Side-chain changes in a nanobody modeled against a MerR family regulator

The starting design was a 115-residue nanobody, modeled against a largely helical surface of a MerR family transcriptional regulator. It made contact through all three complementarity-determining regions (CDRs) and part of its framework. All structures and changes in binding described here were computed, and none was tested experimentally.

Target sequence: MMDTDVVDQLYAITAVVAQFDVPSETLVRYERAGLLRPRLVNDVRFYSEADIERLSTIRRLTDICGINLAGVDVVLRLLEEIRTLQRQLE

Starting nanobody: QVQLQESGGGLVQAGGSLRLSCAASGSSVSLYFITWYRQAPGKQREWVATMITDGKINYASSVEGRFTLSRDNAKNTVYLQMNSLKPEDTAVYYCNLLGLLPRYWGQGTQVTVSS

Predicted starting complex, target first:
């Protein structure tokens, strides 16, 4: 668990848009598709570092691999299942 | 498997320039968002610049116009050219490839700007 340090942060939607050049409407579309689950803090969407990693993965699959969002959802679910199984083998 | 090595830091007088390098092995830098962060003692990590996969670059307002991010795919290396350096740019600079799970932070490279 590395988030006991002050270096782990939540990112407001405006920071995500600015840093990663992803329009806010695209982020909302990913949220509606169940691919991102930001937190609401005082009526503002915040993204964790884990959400940013998922965003980067979504963009790679869509932009480089040409996979639609339904396919991205399947890939993300399979990756999470693989991680779960790997932990059980430890 | 994927390793990142930052280099090129040092001591420089205000107004000077440095070029930081981030060499990657184990995967291609072109497949990831490439991000530079910096951290001064006692402060939280600050975003500096991001290159997205199509090559577009976004900069923090504090460095825009002074810093230039570039990529050399043949050498699998990312560069941060820092011009017109100020004492407030003093920090350890980190390179990161976003989308690598778990997220890995290198040791960074120290940049010190004397007044």
């Amino acid at each position: 668990m590395m988030d006991t340090d002050v270096v782990d942060q939540l990112y407001a939607i405006t920071a995500v848009v600015a840093q990663f050049d992803v329009p806010s409407e695209t982020l909302v579309r990913y949220e509606r598709a169940g691919l991102l689950r930001p937190r609401l803090v005082n009526d503002v969407r915040f993204y964790s570092e884990a959400d940013i990693e998922r965003l980067s993965t979504i963009r790679r699959l869509t932009d480089i691999c040409g996979i639609n969002l339904a396919g991205v959802d399947v890939v993300l679910r399979l990756l999470e299942e693989i991680r779960t199984l790997q932990r059980q083998l430890e | 498997q994927v390793q990142l090595q930052e280099s090129g830091g040092g001591l420089v007088q205000a107004g000077g320039s440095l070029r930081l390098s981030c060499a990657a092995s184990g995967s291609s830098v072109s497949l990831y968002f490439i991000t530079w962060y910096r951290q001064a003692p006692g402060k939280q990590r600050e975003w500096v610049a991001t290159m997205i996969t199509d090559g577009k670059i976004n900069y923090a307002s504090s460095v825009e116009g002074r810093f230039t991010l570039s990529r050399d795919n043949a050498k699998n290396t990312v560069y941060l050219q820092m011009n017109s350096l100020k004492p407030e740019d003093t920090a350890v600079y980190y390179c990161n490839l976003l989308g690598l799970l778990p997220r890995y932070w290198g040791q960074g490279t120290q940049v010190t700007v004397s007044s």

Residues were numbered sequentially, not by an antibody scheme. Binder Phe33, Thr50, Ile52 and Leu98 gathered around target Phe20, while binder Arg45 and Arg103 formed salt bridges with target Glu49, and binder Lys56 with target Asp21. Each design was made by mutating the current lead, initially this nanobody, and was compared with it.

Design 1 introduced Pro102Arg in CDR3, where the proline had grazed target Arg83. With the current lead as the baseline, predicted affinity was essentially unchanged. The arginine packed against Arg83, but the proximity of like charges may have offset that contact. The mutation was not retained.

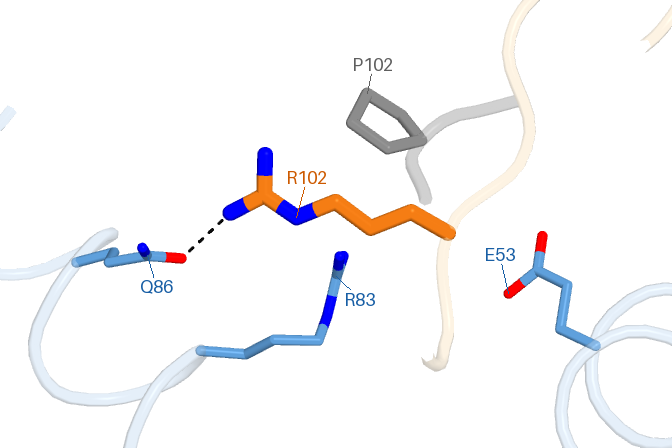
Pro102Arg near target Glu53, Arg83 and Gln86, with the old side chain in gray, the new one in orange and target residues in blue. In every panel, a dashed line is a polar contact in that particular model; the text counts only contacts that most of the models share.

Design 2 combined Leu31Ile in CDR1 with Leu98His in CDR3. Leu31 had brushed target Arg60 and Ile64, whereas Leu98 had packed against target Phe20 and made a backbone hydrogen bond with Ser56. The pair's predicted affinity trailed that of the current lead, and it was dropped. No reliable binding arrangement emerged. A polar histidine may have suited the surface at Phe20 poorly, but the mutations were not tested separately.

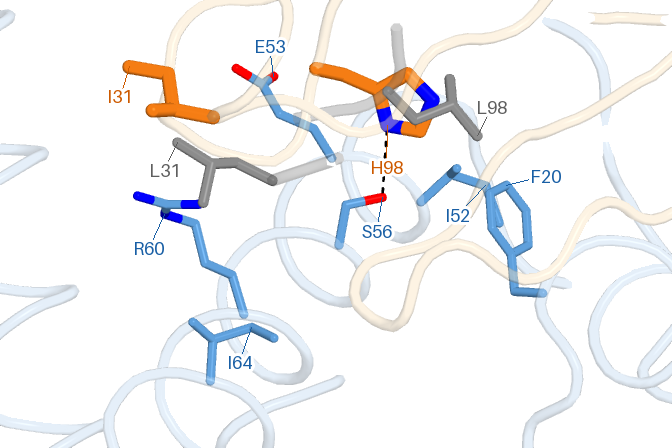
Leu31Ile and Leu98His with target Phe20, Ser56, Arg60 and Ile64.

Design 3 carried Tyr32Phe, removing the hydroxyl from a CDR1 residue in marginal contact with target Arg60. The binder was predicted to bind about as tightly as before. Its placement was too uncertain to interpret, and the mutation was set aside.

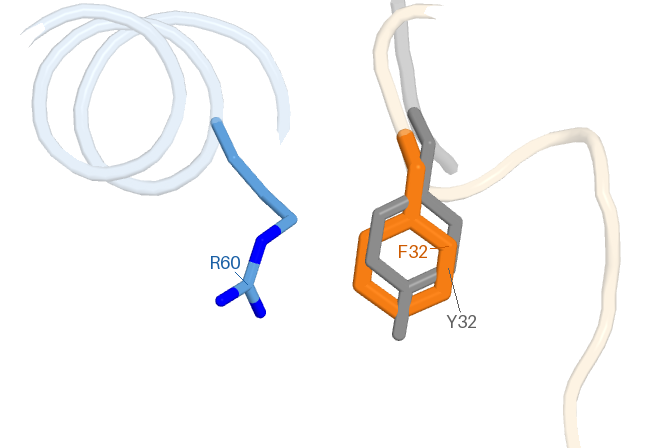
Tyr32Phe beside target Arg60.

Design 4 paired Tyr32Phe, at that marginal contact, with Leu98Ile, which altered the branching of the side chain resting on target Phe20. This binder was predicted to be comparable to the current lead. The model again gave no dependable contacts to explain the result, and neither mutation was kept.

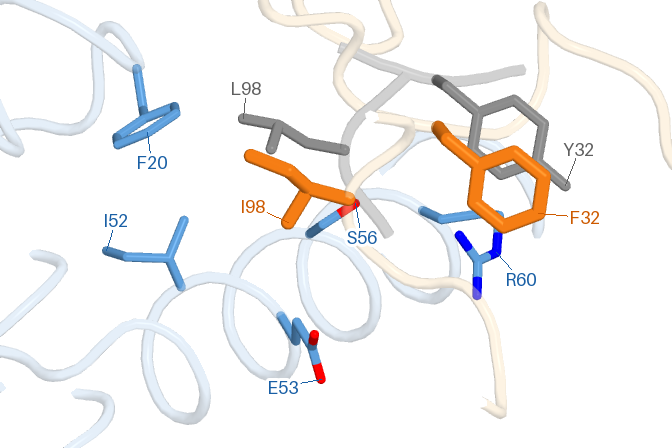
Tyr32Phe and Leu98Ile with target Phe20, Ile52, Ser56 and Arg60.

Design 5 introduced Leu31Glu and Thr35Ile in CDR1. The leucine had lightly touched target Arg60 and Ile64, and the threonine target Phe20. Together, the mutations left predicted affinity at baseline. Glu31 formed a salt bridge and a backbone hydrogen bond with Arg60, and Ile35 packed against Phe20. The cost of stripping water from the charges may have canceled the benefit, and the lead stood.

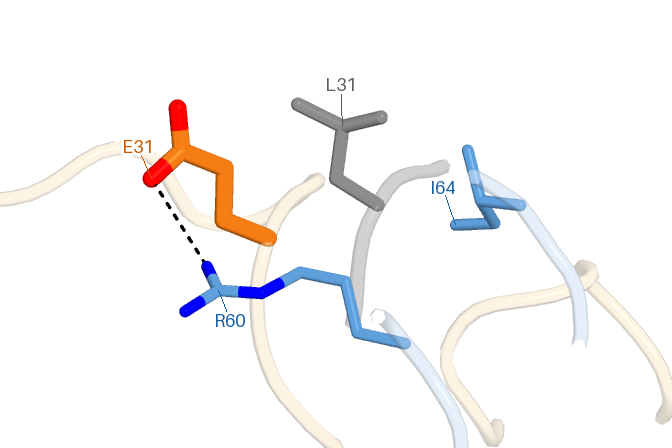
Leu31Glu near target Arg60 and Ile64.

Design 6 combined Phe33Tyr in CDR1 with Ile52Lys in CDR2. Both original residues had packed against target Phe20, and Phe33 also against Ser56 and Arg59. The pair's predicted affinity exceeded that of the current lead, which it replaced. Tyr33 lay against target Phe20 and Arg60, and Lys52 hydrogen-bonded to the Phe20 backbone. In the framework, Tyr37 gained contacts with target Tyr11 and Gln19, and Gln44 with Asp8, while CDR2 lost some packing. The gain may have reflected this wider reseating and could not be assigned to either mutation.

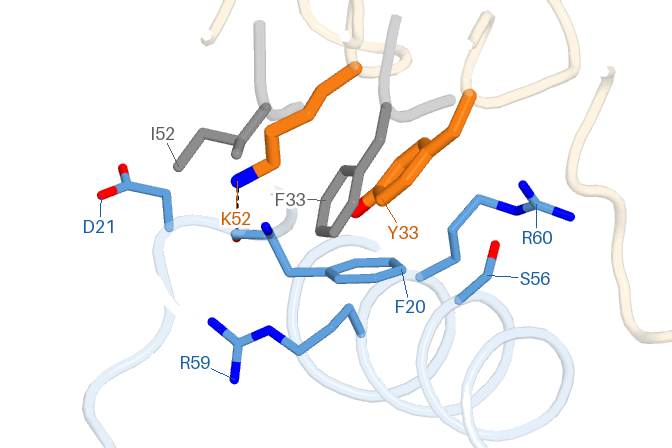
Phe33Tyr and Ile52Lys with target Phe20, Asp21, Ser56, Arg59 and Arg60.

Design 7 applied Pro102Arg to the new lead, in which the proline had no stable target contact. The binder was predicted to bind more tightly and became the lead. Arg102 only skimmed target Glu53 and Arg83, but binder Tyr33, Arg45 and Leu101 gained contacts with target Ser56, Tyr11 and Ile82, respectively. Removing the rigid proline may have let the loop settle, although design 1 showed that any such benefit depended on the surrounding sequence.

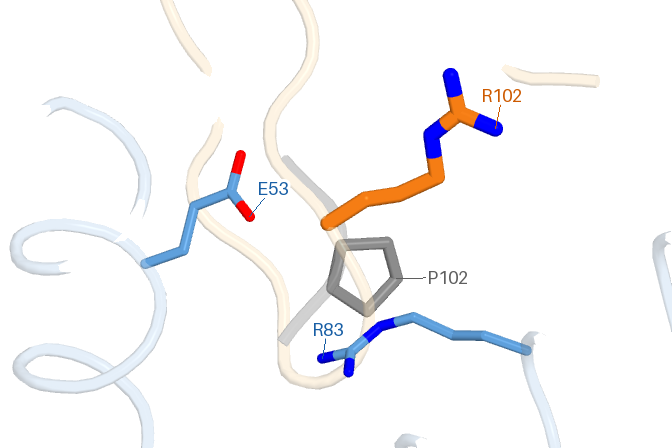
Pro102Arg with target Glu53 and Arg83.

Design 8 tested the reversion Tyr33Phe, at a ring packed against target Phe20, Ser56 and Arg60. This binder was predicted to match the current lead. Phenylalanine kept the same partners, so the hydroxyl seemed dispensable, which indirectly suggested a role for Lys52 in design 6. Tyr33 stayed in the lead.

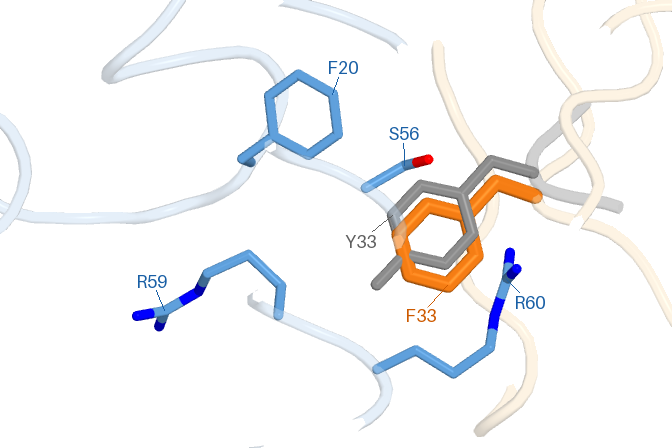
Tyr33Phe with target Phe20, Ser56, Arg59 and Arg60.

Design 9 introduced Leu98Ile and Gly99Arg in CDR3. Leu98 had packed against target Phe20, Ile52 and Ser56 and made a backbone hydrogen bond with Arg60, while Gly99 had grazed Ser56, Thr57 and Arg60. Predicted affinity remained near baseline. Ile98 made only light contact, and Arg99 approached the like charge of Arg60. New packing by binder Leu100 on target Leu79, and Leu101 on Glu53 and Arg54, may have compensated. The pair was not retained.

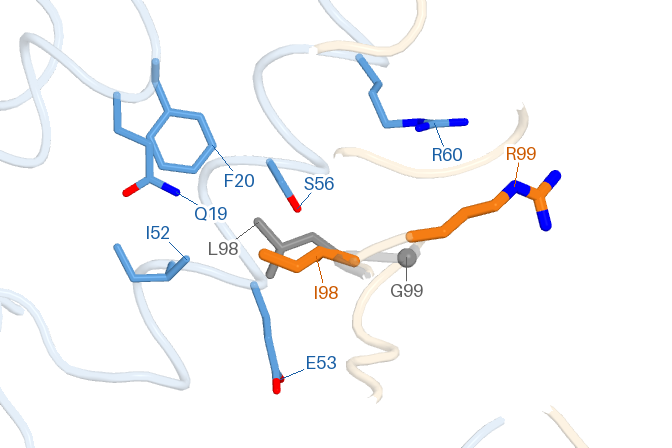
Leu98Ile and Gly99Arg with target Phe20, Ile52, Ser56 and Arg60.

Design 10 carried Lys56His, replacing the CDR2 residue that formed a salt bridge with target Asp21. Its predicted affinity roughly equaled that of the current lead. The histidine scarcely reached Asp21, suggesting that the salt bridge contributed little, and the lead was unchanged.

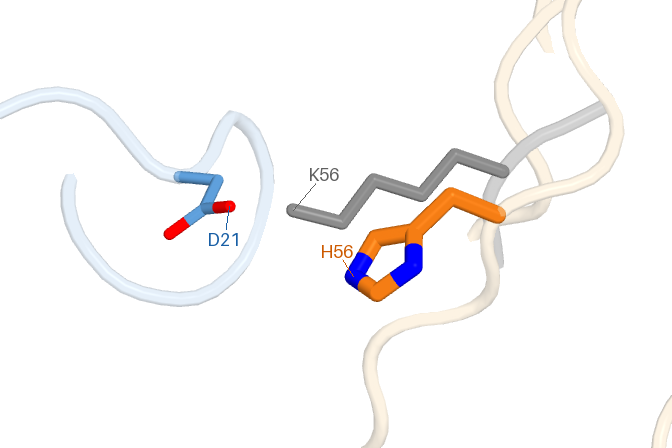
Lys56His beside target Asp21.

Design 11 combined Thr35Val in CDR1 with Thr50Ala in CDR2. Thr35 had brushed target Gln19, and Thr50 had hydrogen-bonded to it. The binder was predicted to bind less tightly and was discarded. Both replacements made only faint contact with Gln19. Loss of the Thr50 hydrogen bond was a plausible cause, although the valine could also have contributed.

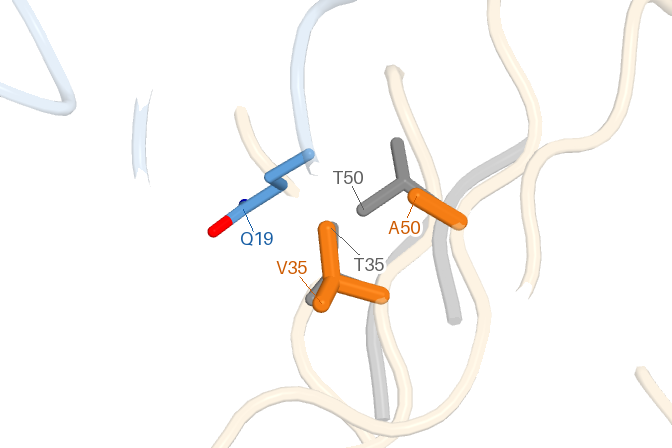
Thr35Val and Thr50Ala around target Gln19.

Design 12 introduced Leu100Phe in CDR3. The leucine had packed against target Thr57 and Arg60, with backbone hydrogen bonds to Thr57 and Arg83. This binder was predicted to be stronger than the current lead and succeeded it. Phe100 kept the packing and extended it to target Leu61 and Leu79, while binder Leu101 gained contacts with target Glu53, Arg54 and Thr57. The larger ring probably filled a hydrophobic space that leucine had only partly occupied.

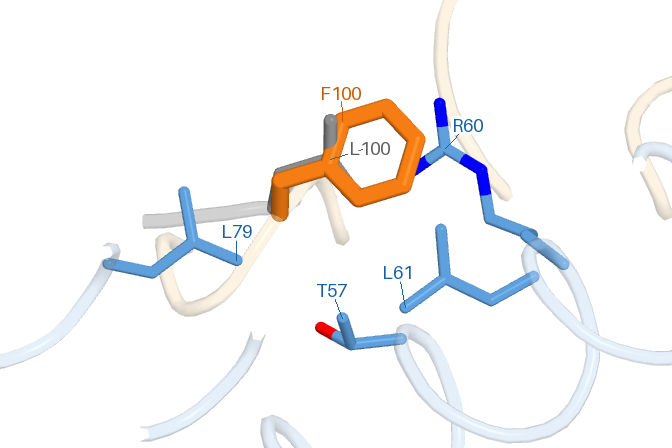
Leu100Phe among target Thr57, Arg60, Leu61 and Leu79.

Design 13 carried Leu101Met at the neighboring position, which had packed against target Glu53, Arg54, Leu76, Leu79 and Glu80. The mutation held predicted affinity at baseline. Methionine preserved most of that packing and the backbone hydrogen bonds to target Thr57 and Arg83, so either flexible, nonpolar side chain seemed adequate. Leucine was retained.

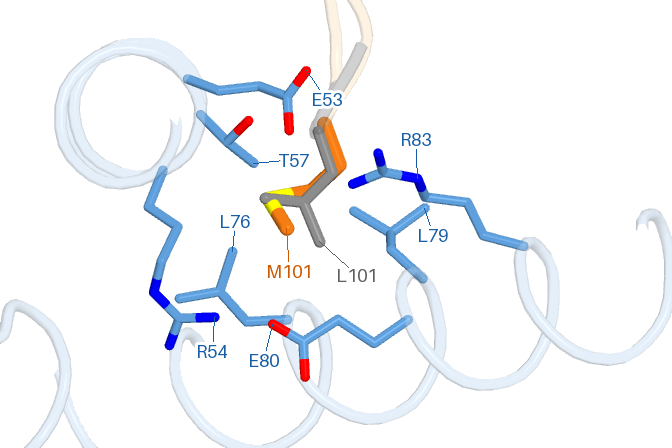
Leu101Met with target Arg54, Thr57, Leu76, Leu79, Glu80 and Arg83.

Design 14 combined Thr50Ser and Asn58Ser in CDR2. Thr50 had hydrogen-bonded to target Gln19, and Asn58 to its backbone. The pair's predicted affinity fell below that of the current lead, and it was dropped. Ser50 now bonded to the Gln19 backbone and Ser58 to that of target Ala18. The smaller side chains may have fitted less closely despite remaining polar, though their separate effects were unknown.

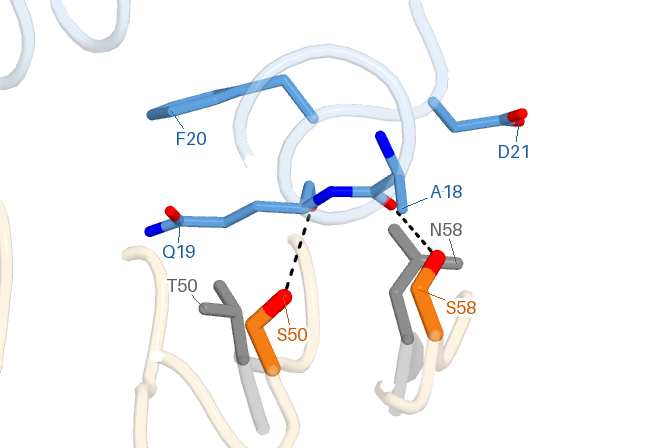
Thr50Ser and Asn58Ser with target Ala18, Gln19, Phe20 and Asp21.

Design 15 introduced Leu31Phe in CDR1, where the leucine had made a backbone hydrogen bond with target Arg60. The binder was predicted to bind just as tightly. The bond persisted and the ring added no packing, consistent with a side chain that mattered little. The mutation was not kept.

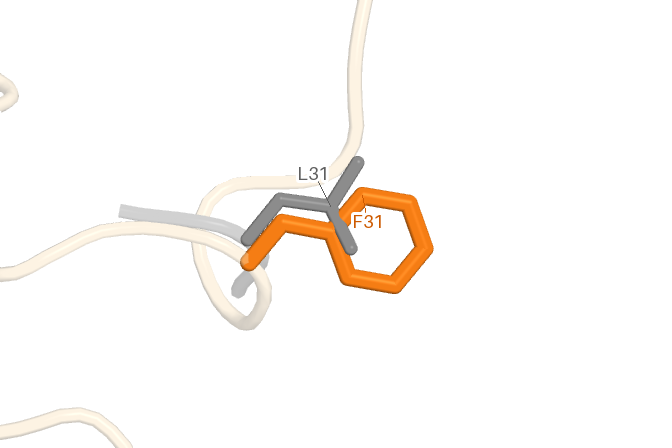
Leu31Phe, with no target residue close enough to be drawn.

Design 16 carried Asn58Tyr, replacing the CDR2 amide bonded to the backbone of target Gln19. This binder was predicted to be far weaker than the current lead and was discarded. Tyr58 instead packed against and hydrogen-bonded to target Asp21, which lost its salt bridge with binder Lys56. Binder Lys52 came near the like charge of target Arg59, and Leu101 lost packing on target Glu53 and Leu76. Since the salt bridge had seemed expendable in design 10, the likelier cause was a bulky ring that gave up the Gln19 bond and shifted the binder.

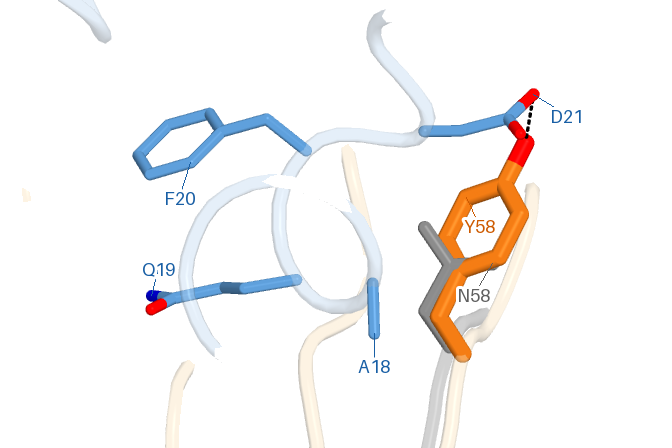
Asn58Tyr with target Ala18, Gln19, Phe20 and Asp21.

Design 17 combined Arg102Ser and Arg103Ser in CDR3. In the current lead, Arg102 hydrogen-bonded to target Gln86, and Arg103 packed against and formed salt bridges with target Glu49 and Glu53. The mutations raised predicted affinity above baseline, and both were carried forward. Ser102 grazed Glu53, Ser103 hydrogen-bonded to and packed against it, and binder Tyr33 regained target Ser56. These contacts did not readily explain the gain, although shedding long, charged side chains near target Arg54 and Arg83 may have helped.

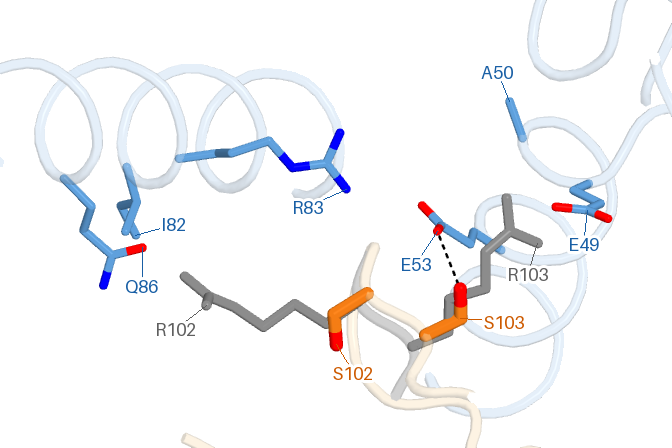
Arg102Ser and Arg103Ser with target Glu49, Glu53, Arg83 and Gln86.

Design 18 introduced Tyr33Val and Leu98Met. Tyr33 had packed against target Phe20, Ser56 and Arg60, and Leu98 against Phe20, Ile52, Glu53 and Ser56. The pair's predicted affinity was level with that of the current lead. Both positions lost Phe20, although Met98 kept its other partners. New contacts from binder Phe100 to target Arg83 and Leu101 to Ile82 may have compensated. Neither mutation was retained.

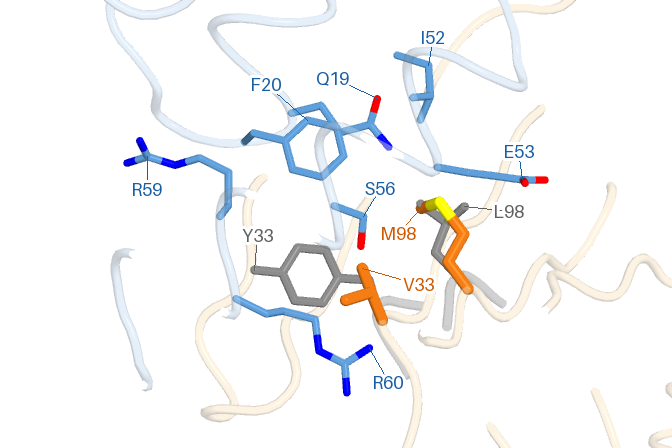
Tyr33Val and Leu98Met with target Phe20, Ile52, Glu53, Ser56 and Arg60.

The best design overall was design 17, which differed from the start by Phe33Tyr, Ile52Lys, Leu100Phe, Pro102Ser and Arg103Ser. It was predicted to bind far more strongly than the starting nanobody, with moderate confidence in the modeled interface.

Final nanobody: QVQLQESGGGLVQAGGSLRLSCAASGSSVSLYYITWYRQAPGKQREWVATMKTDGKINYASSVEGRFTLSRDNAKNTVYLQMNSLKPEDTAVYYCNLLGFLSSYWGQGTQVTVSS

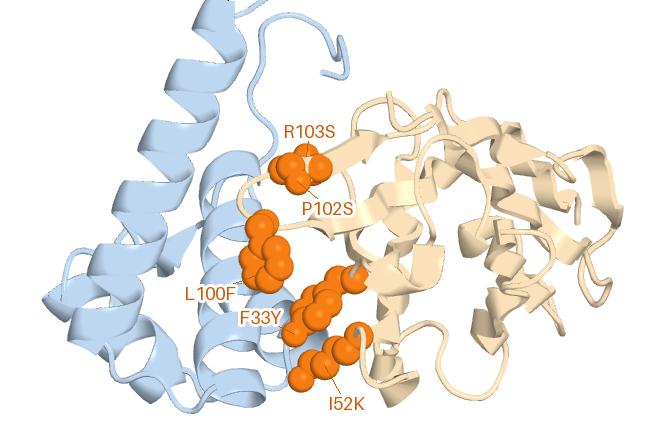
The final complex, with the target in pale blue, the binder in pale orange and side chains differing from the start as orange spheres.

Taken together, the predictions favored a nonpolar CDR3 against the target's helices: an aromatic ring at binder position 100 reaching target Leu61 and Leu79, and leucine or methionine at 101 against Leu76 and Leu79. Around target Phe20, they accepted tyrosine or phenylalanine at binder position 33 and aliphatic residues at 98, and even valine at 33 alongside Met98. Lys52 belonged to a favored pair, although it had no steady contact in the final model.

At target Gln19, the predictions favored keeping the compact polar side chains of binder Thr50 and Asn58, supported by framework Tyr37 and Trp47, with Arg45 nearby on target Gln9 and Glu49. They argued most strongly against tyrosine at 58, and more tentatively against shrinking Thr50 or placing histidine at 98, changes tested only in pairs. Salt bridges were an unreliable guide, since adding one at binder position 31 or removing one at 56 made little predicted difference, and serines at 102 and 103 were together preferred to arginines.